# Side-chain swaps in a minibinder for glutaredoxin

The target is glutaredoxin: MVKVNMYCTAVCPYCQMAEALLRQKGVQEIVKIRVDLEPALRAEMVRRTGRRTVPQIFIGDTHVGGYDELAALNRSGKLEALLAGGG

The starting minibinder is: SKEMIFKRLYRELMDLVENSDDVEEVKEVYKELSEVFLELVEENGGLDKEVKEKMDEAQEAYEEYEERKLNQ

A model of the two together, with the target as the first chain:
């Protein structure tokens, strides 16, 4: 069972696009981490990813990146394998 | 056109993040910009390079604004 975590904010068009893509691929549970509600959560995101902007997407332990990286995985056909748990 | 509306909102947002202390006003303009952006993506069947670049800049500027106001 692969968990999907996404760092996000309340108003975030790329977050909406990322979520739509993930749900299109059958993801039912996305754990959203609201960095606009707590400064510590944005600091955590920066520490884990080196990135200051949302979204930041983790599929299991794999840091995918933001929407651009997610879309690239989808176009290459690798997103489905990653969601299936490494295969 | 929606692209003209997007560019106007982009310029408005970029000015507001530098000059406005009205957090709710800035948030509403960013929300409107975001909505028009999503409409453009849907209409074009993808991301126009210039529109994407402006949206990336706007997001960065808005998130910096939001952080600054949270820390005040």
């Amino acid at each position: 069972m692969v968990k999907v975590n996404m760092y996000c904010t309340a108003v975030c068009p790329y977050c909406q696009m990322a979520e739509a893509l993930l749900r299109q691929k059958g993801v039912q549970e996305i754990v959203k981490i609201r960095v606009d509600l707590e400064p510590a959560l944005r600091a955590e995101m920066v520490r884990r990813t080196g990135r200051r902007t949302v979204p930041q997407i983790f599929i299991g332990d794999t840091h995918v990146g933001g929407y651009d990286e997610l879309a690239a995985l989808n176009r290459s056909g690798k997103l489905e394998a990653l969601l299936a748990g490494g295969g | 056109s929606k692209e003209m509306i997007f560019k106007r909102l982009y310029r408005e947002l970029m000015d507001l993040v530098e000059n406005s202390d009205d957090v709710e006003e800035v948030k509403e303009v960013y929300k409107e910009l975001s909505e028009v952006f999503l409409e453009l993506v849907e209409e074009n069947g993808g991301l126009d390079k210039e529109v994407k670049e402006k949206m990336d800049e706007a997001q960065e500027a808005y998130e910096e604004y939001e952080e600054r106001k949270l820390n005040q």

All structures here are computed, and every effect on binding is a prediction rather than a measurement.

## 1. K52->V and E63->V

The first mutant replaces two charged residues on the binder's third helix: K52, which forms a salt bridge with target D68, and E63, which forms one with target R42. Computed binding goes down sharply, and the starting design remains the current lead. V52 only grazes target Y14, as V63 does target R42 and R52. Valine is probably too short to make up for either salt bridge with useful packing.

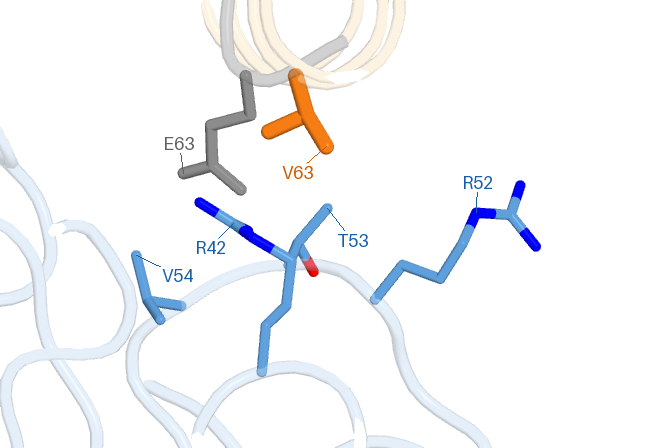
Binder swap E63->V near target R42, R52, T53 and V54, with the old side chain in gray, the new one in orange and target residues in blue. The close-ups each come from a single predicted structure, whose polar contacts are dashed; a bond that most other predictions lack is treated as absent in the text.

## 2. Q59->E and L70->K

On the same helix, binder Q59 hydrogen-bonds to the backbone of target V54, and L70 rests against target P39. The calculation strongly disfavors this mutant. E59 merely brushes target Y14 and V54, K70 finds no lasting partner, and binder E63 loses its salt bridge. Glutamate has the shape of glutamine but lacks its hydrogen-bond donor, which may explain part of the loss.

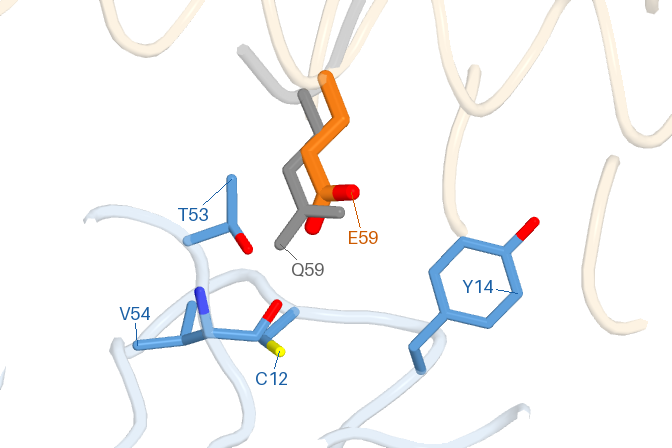
Binder swap Q59->E with target C12, Y14, T53 and V54.

## 3. K31->Y and S34->I

From the binder's second helix, K31 lies against target V11 and S34 against target P13. Enlarging both is predicted to be very damaging. The new residues keep the same partners, but binder L38 separates from target P13, and binder L70 from target P39. The added bulk may shift the binder enough to loosen contacts elsewhere.

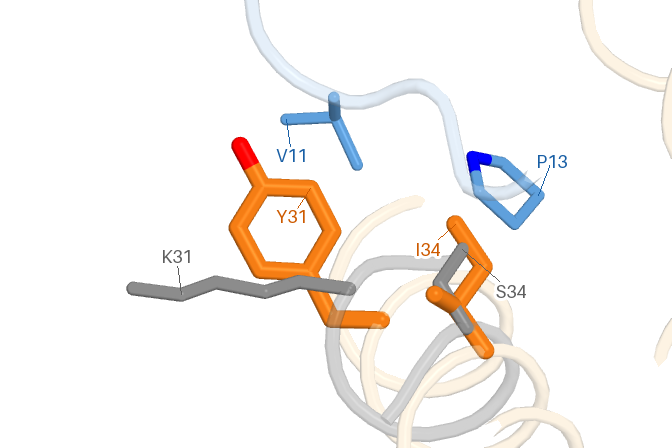
Binder swaps S34->I and K31->Y beside target V11 and P13.

## 4. F37->N and E63->P

Binder F37, on the second helix, covers target P13, Y14 and M17, while E63 pairs with target R42. Computed binding falls steeply. The mutant cannot be placed reliably on the target, so its contacts are unknown. Either swap could be responsible: asparagine removes a broad nonpolar surface, and proline tends to break a helix.

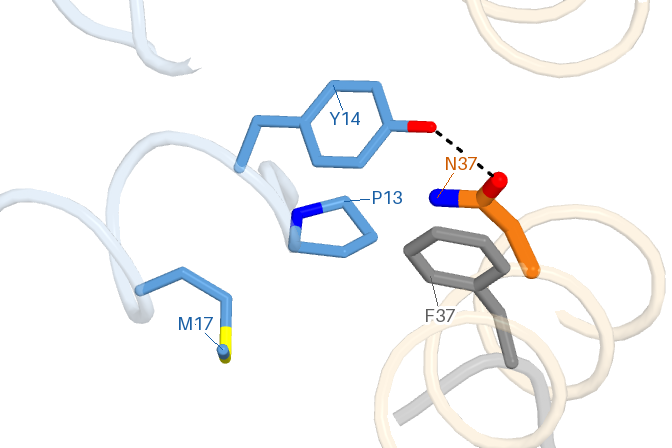
Binder swap F37->N with target P13, Y14 and M17.

## 5. L38->N and K52->M

Binder L38, also on the second helix, touches target P13 and M17, and K52 supplies the salt bridge to target D68. These swaps are predicted to be very harmful. Again, no dependable bound arrangement emerges. A polar amide probably suits the proline and methionine surface poorly, and M52 has no charge to offer the target's aspartate, but the two effects cannot be separated.

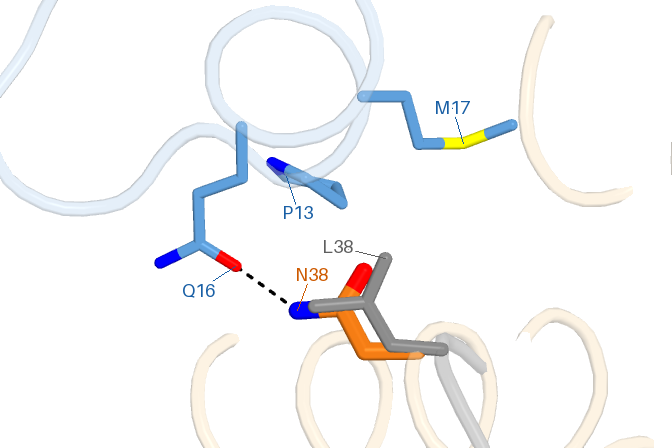
Binder swap L38->N near target P13, Q16 and M17.

## 6. L47->M and E63->L

L47, in the loop between the binder's second and third helices, contacts target M17, and binder E63 is paired with target R42. The mutant is favored by the calculation and becomes the current lead, with both swaps carried forward.

M47 reaches target Y67 as well as M17, although binder V41 loses touch with M17. L63 settles against target T53 and V54 and has a backbone hydrogen bond with target R42. Leucine appears to reach a surface that valine did not, and the added packing at both sites may outweigh the lost salt bridge. Neither swap can be credited alone.

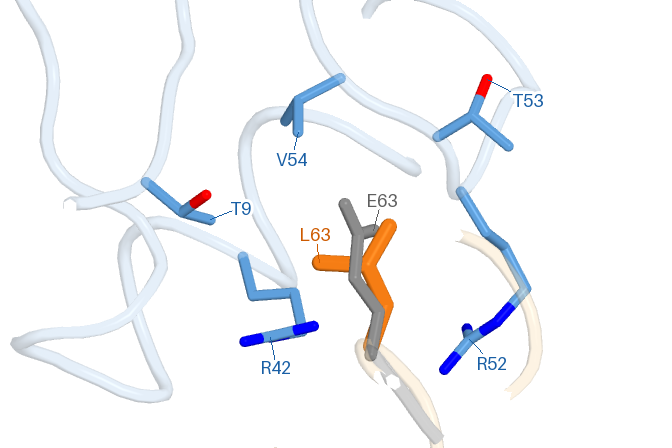
Binder swap E63->L among target T9, R42, R52, T53 and V54.

## 7. E66->K and E67->Q

Late in the current lead's third helix, E66 forms a salt bridge with target R42 while lying against the like-charged target D36. Binder E67 leans on target R42 and pairs with target R52. With both swapped, computed binding drops by a wide margin. K66 makes no persistent contact, Q67 hydrogen-bonds to target R42, and binder L63 leaves target V54. Attraction to the target's arginines seems to matter more than any repulsion from its aspartate.

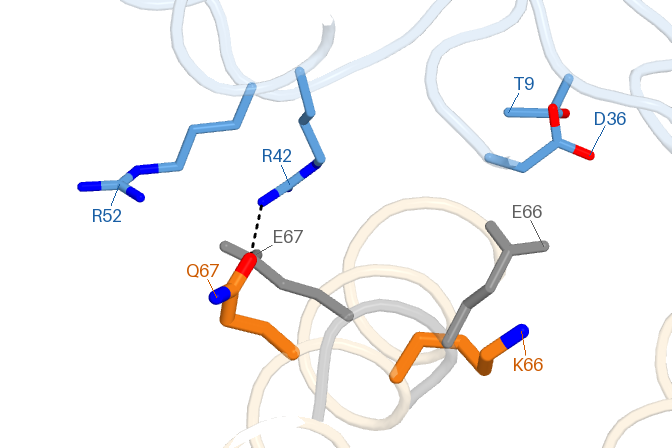
Binder swaps E67->Q and E66->K with target T9, D36, R42 and R52.

## 8. E66->A and E67->V

The same binder glutamates, partners of target R42 and R52, now give way to small nonpolar residues. The calculation disfavors the change. A66 has no stable partner, V67 touches target R42, and binder L63 slips off target T53 and V54. Since no positive charge is introduced this time, the result suggests that the acidic pair is useful in itself, perhaps also by keeping the neighboring leucine seated.

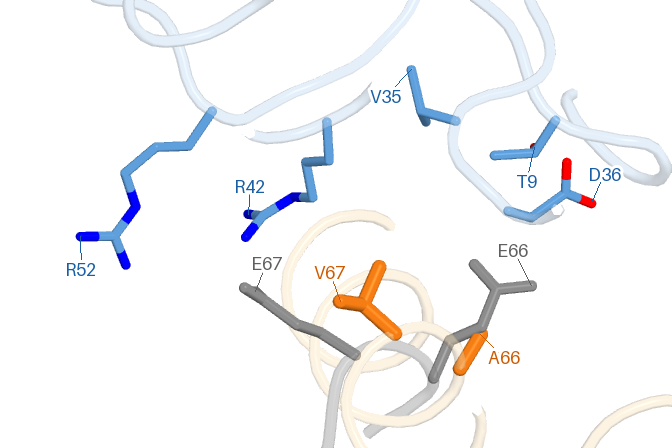
Binder swaps E67->V and E66->A with target T9, V35, D36, R42 and R52.

## 9. Q59->A and N71->V

Binder Q59 holds its hydrogen bond to the backbone of target V54, while N71, near the binder's end, only skims target P39. The pair of swaps is predicted to be harmful. A59 loses steady contact, while V71 packs against target P39 and binder E60 meets target T53. Meanwhile, binder L63 and L70 part from target V54 and P39, respectively. The new packing apparently fails to repay these losses and the missing hydrogen bond.

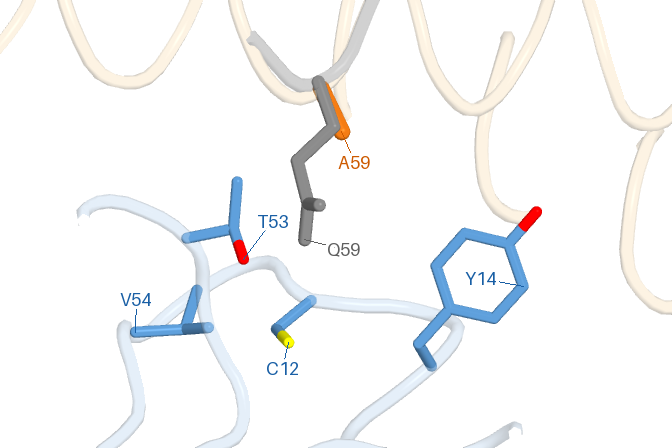
Binder swap Q59->A near target C12, Y14, T53 and V54.

## 10. L38->R and D56->N

Binder L38 sits on target P13 and M17, and D56, on the third helix, both touches and hydrogen-bonds to target Y14. This mutant is heavily disfavored by the calculation. Its position on the target is too uncertain for contacts to be read. A long, charged arginine plausibly fits the nonpolar patch badly, and asparagine may be a weaker hydrogen-bond acceptor for the tyrosine.

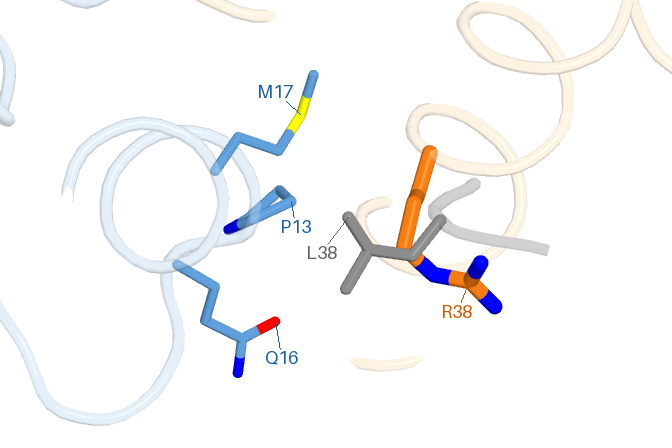
Binder swap L38->R beside target P13, Q16 and M17.

## 11. K52->L and N71->F

Binder K52 pairs with target D68, and N71 sits at the fringe of target P39. Computed binding goes down when both become hydrophobic. F71 rests on target P39, but L52 scarcely reaches target Y14, and binder M47 loses target M17 and Y67. Every mutant lacking K52 has fared worse, which suggests that its salt bridge steadies this end of the interface, although each also carries a second swap.

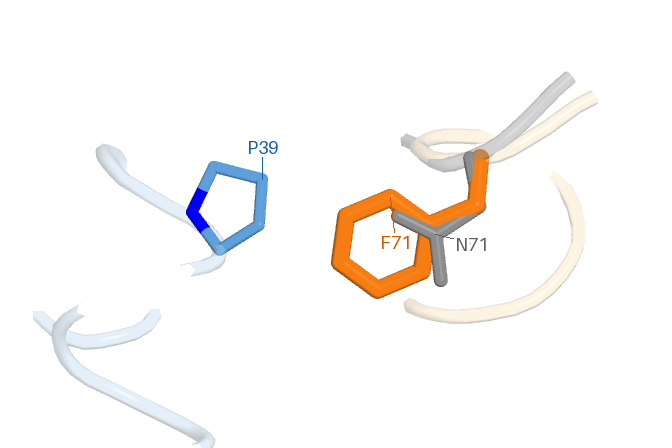
Binder swap N71->F next to target P39.

## 12. K31->L and Q59->L

Leucine replaces binder K31, which touches target V11, and binder Q59, which bonds to the backbone of target V54. The predicted damage is large. L31 keeps the V11 contact, L59 lies against target Y14 and V54, and binder Y30 gains a hydrogen bond to the backbone of target V11. One possible reason for the loss is that L59 covers a polar backbone group without satisfying it, though L31 may share the blame.

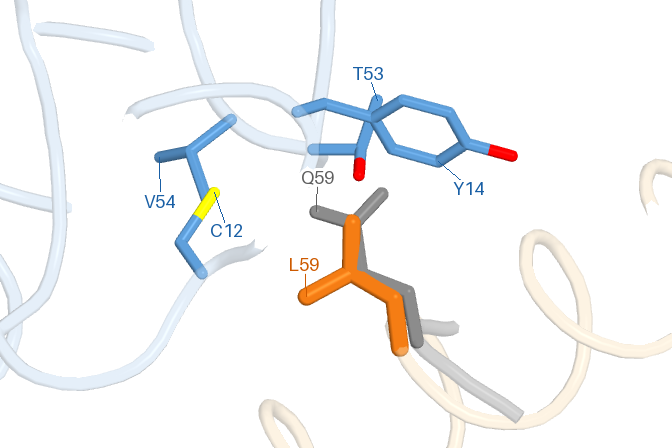
Binder swap Q59->L with target C12, Y14, T53 and V54.

## 13. E60->K and L70->Q

On the third helix, binder E60 has no lasting contact with the target, and L70 leans on target P39. Computed binding goes up, and both swaps enter the current lead.

Q70 preserves the P39 contact and adds hydrogen bonds to target R42 and to the backbone of target V35 and D36. Glutamine seems well matched here, with a carbon stem that can pack and an amide that can both donate and accept hydrogen bonds. K60 still has no steady partner. The contacts therefore point to Q70, but a longer-range charge effect from K60 cannot be excluded.

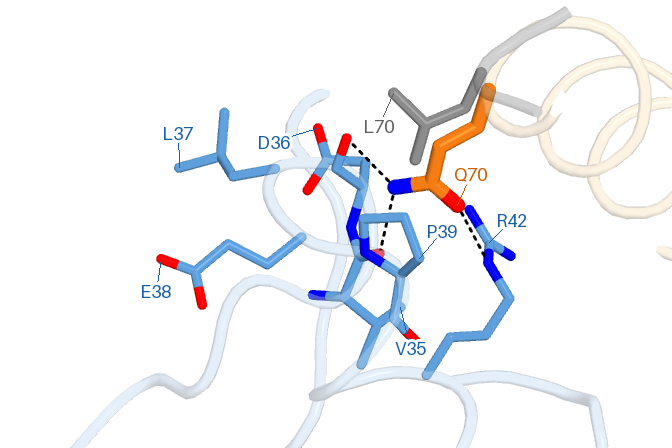
Binder swap L70->Q alongside target V35, D36, L37, E38, P39 and R42.

## 14. Q59->H and L63->M

In the current lead, Q59 bonds to the backbone of target V54, and L63 covers target T53 and V54. The swaps are predicted to be tolerated, with no clear gain, so the lead is unchanged. H59 retains the hydrogen bond and touches target Y14, T53 and V54, while M63 keeps leucine's partners and adds target T9. Binder Y30 gains contact with target P13 as binder E66 loses its packing against target D36. Each replacement probably preserves the job of the original.

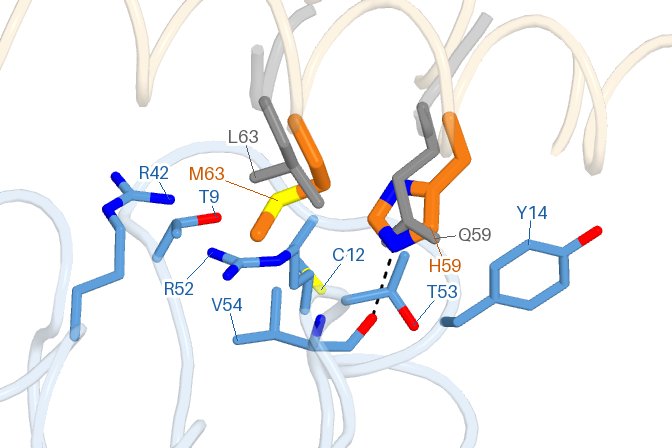
Binder swaps L63->M and Q59->H among target T9, Y14, R42, T53 and V54.

## 15. Q59->F and L63->S

The same binder positions change again, Q59 with its bond to the target V54 backbone and L63 with its packing on target T53 and V54. The calculation strongly disfavors this combination. F59 touches target Y14 and V54 without a hydrogen bond, and S63 makes no sustained contact. Packing is also lost between binder M47 and target Y67, and between binder E66 and target D36. Unlike histidine and methionine, these residues give up both the polar bond and the nonpolar reach, which likely explains the contrast.

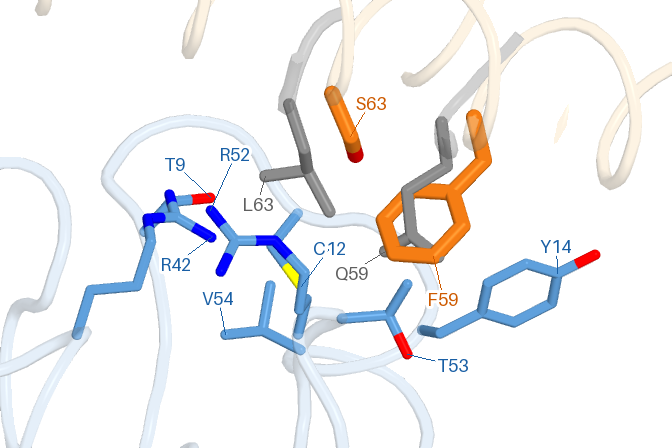
Binder swaps Q59->F and L63->S among target T9, Y14, R42, T53 and V54.

## 16. Q59->H and E64->D

Binder Q59, partner of the target V54 backbone, is swapped along with E64, a third-helix residue without a steady target contact. Computed binding stays about level, and neither swap is kept. H59 again makes the backbone hydrogen bond and rests on target Y14 and V54. Binder Y30 again picks up target P13, while binder E66 stops packing against target D36. Of the replacements tried at 59, only histidine keeps the bond and only its mutants hold level, supporting the idea that this bond matters.

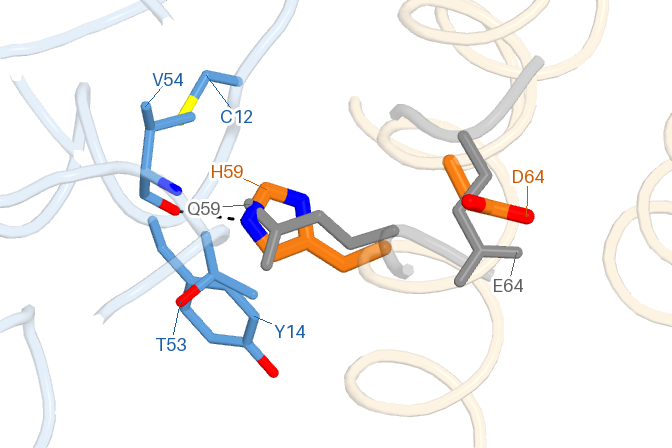
Binder swaps Q59->H and E64->D with target C12, Y14, T53 and V54.

## 17. E64->D and Y65->H

Neither E64 nor Y65, neighbors on the binder's third helix, consistently touches the target. Swapping them is predicted to be harmless but no help, and the current lead stands. D64 and H65 also stay out of the interface, which probably explains why so little changes.

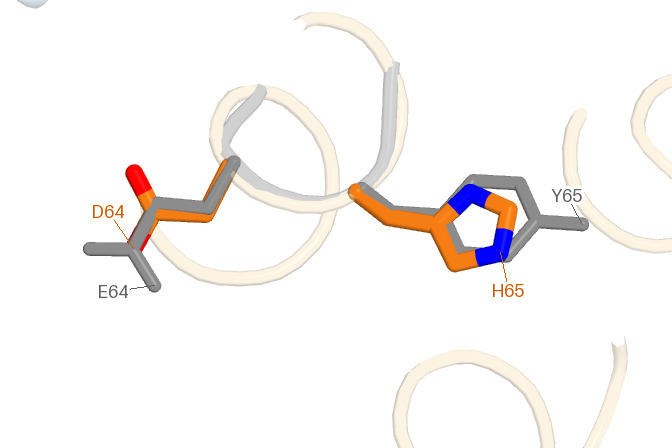
Binder swaps E64->D and Y65->H, with no target residue near enough to be drawn.

## The final design and what the predictions favor

The best design overall is mutant 13, which carries L47->M, E60->K, E63->L and L70->Q. Its computed binding is far better than that of the starting design, and its interface is modeled with confidence.

Its sequence is: SKEMIFKRLYRELMDLVENSDDVEEVKEVYKELSEVFLELVEENGGMDKEVKEKMDEAQKAYLEYEERKQNQ

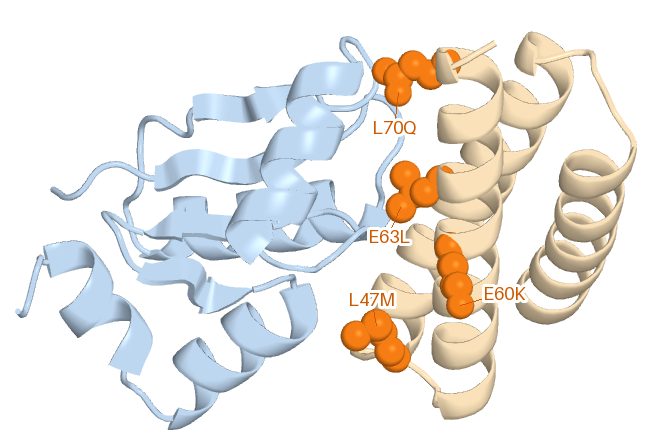
The whole final complex, with the target in pale blue, the binder in pale orange and side chains that differ from the start as orange spheres.

Because the swaps come in pairs, the preferences of single positions are inferences. Over target P13, Y14 and M17, the predictions favor a nonpolar cover, supplied by binder F37, L38 and M55, with M47 extending it to target Y67. At binder position 63 they favor leucine or methionine, long enough to reach target T53 and V54.

Around this packing, they favor matched polar groups: binder K52 opposite target D68, binder D56 at target Y14, and binder glutamates 66 and 67 facing target R42 and R52. The target's exposed backbone calls for hydrogen-bonding side chains, with glutamine or histidine at binder 59 for target V54, and glutamine at binder 70 for target V35 and D36. Binder positions 64 and 65 tolerate the changes tried.

The predictions argue against polar or charged residues at binder 37 and 38, added bulk at 31 and 34 together, and short side chains or proline at 63. They also disfavor trading the polar interactions at binder 52, 59, 66 and 67 for hydrophobic contact, even where the new side chain still touches the target.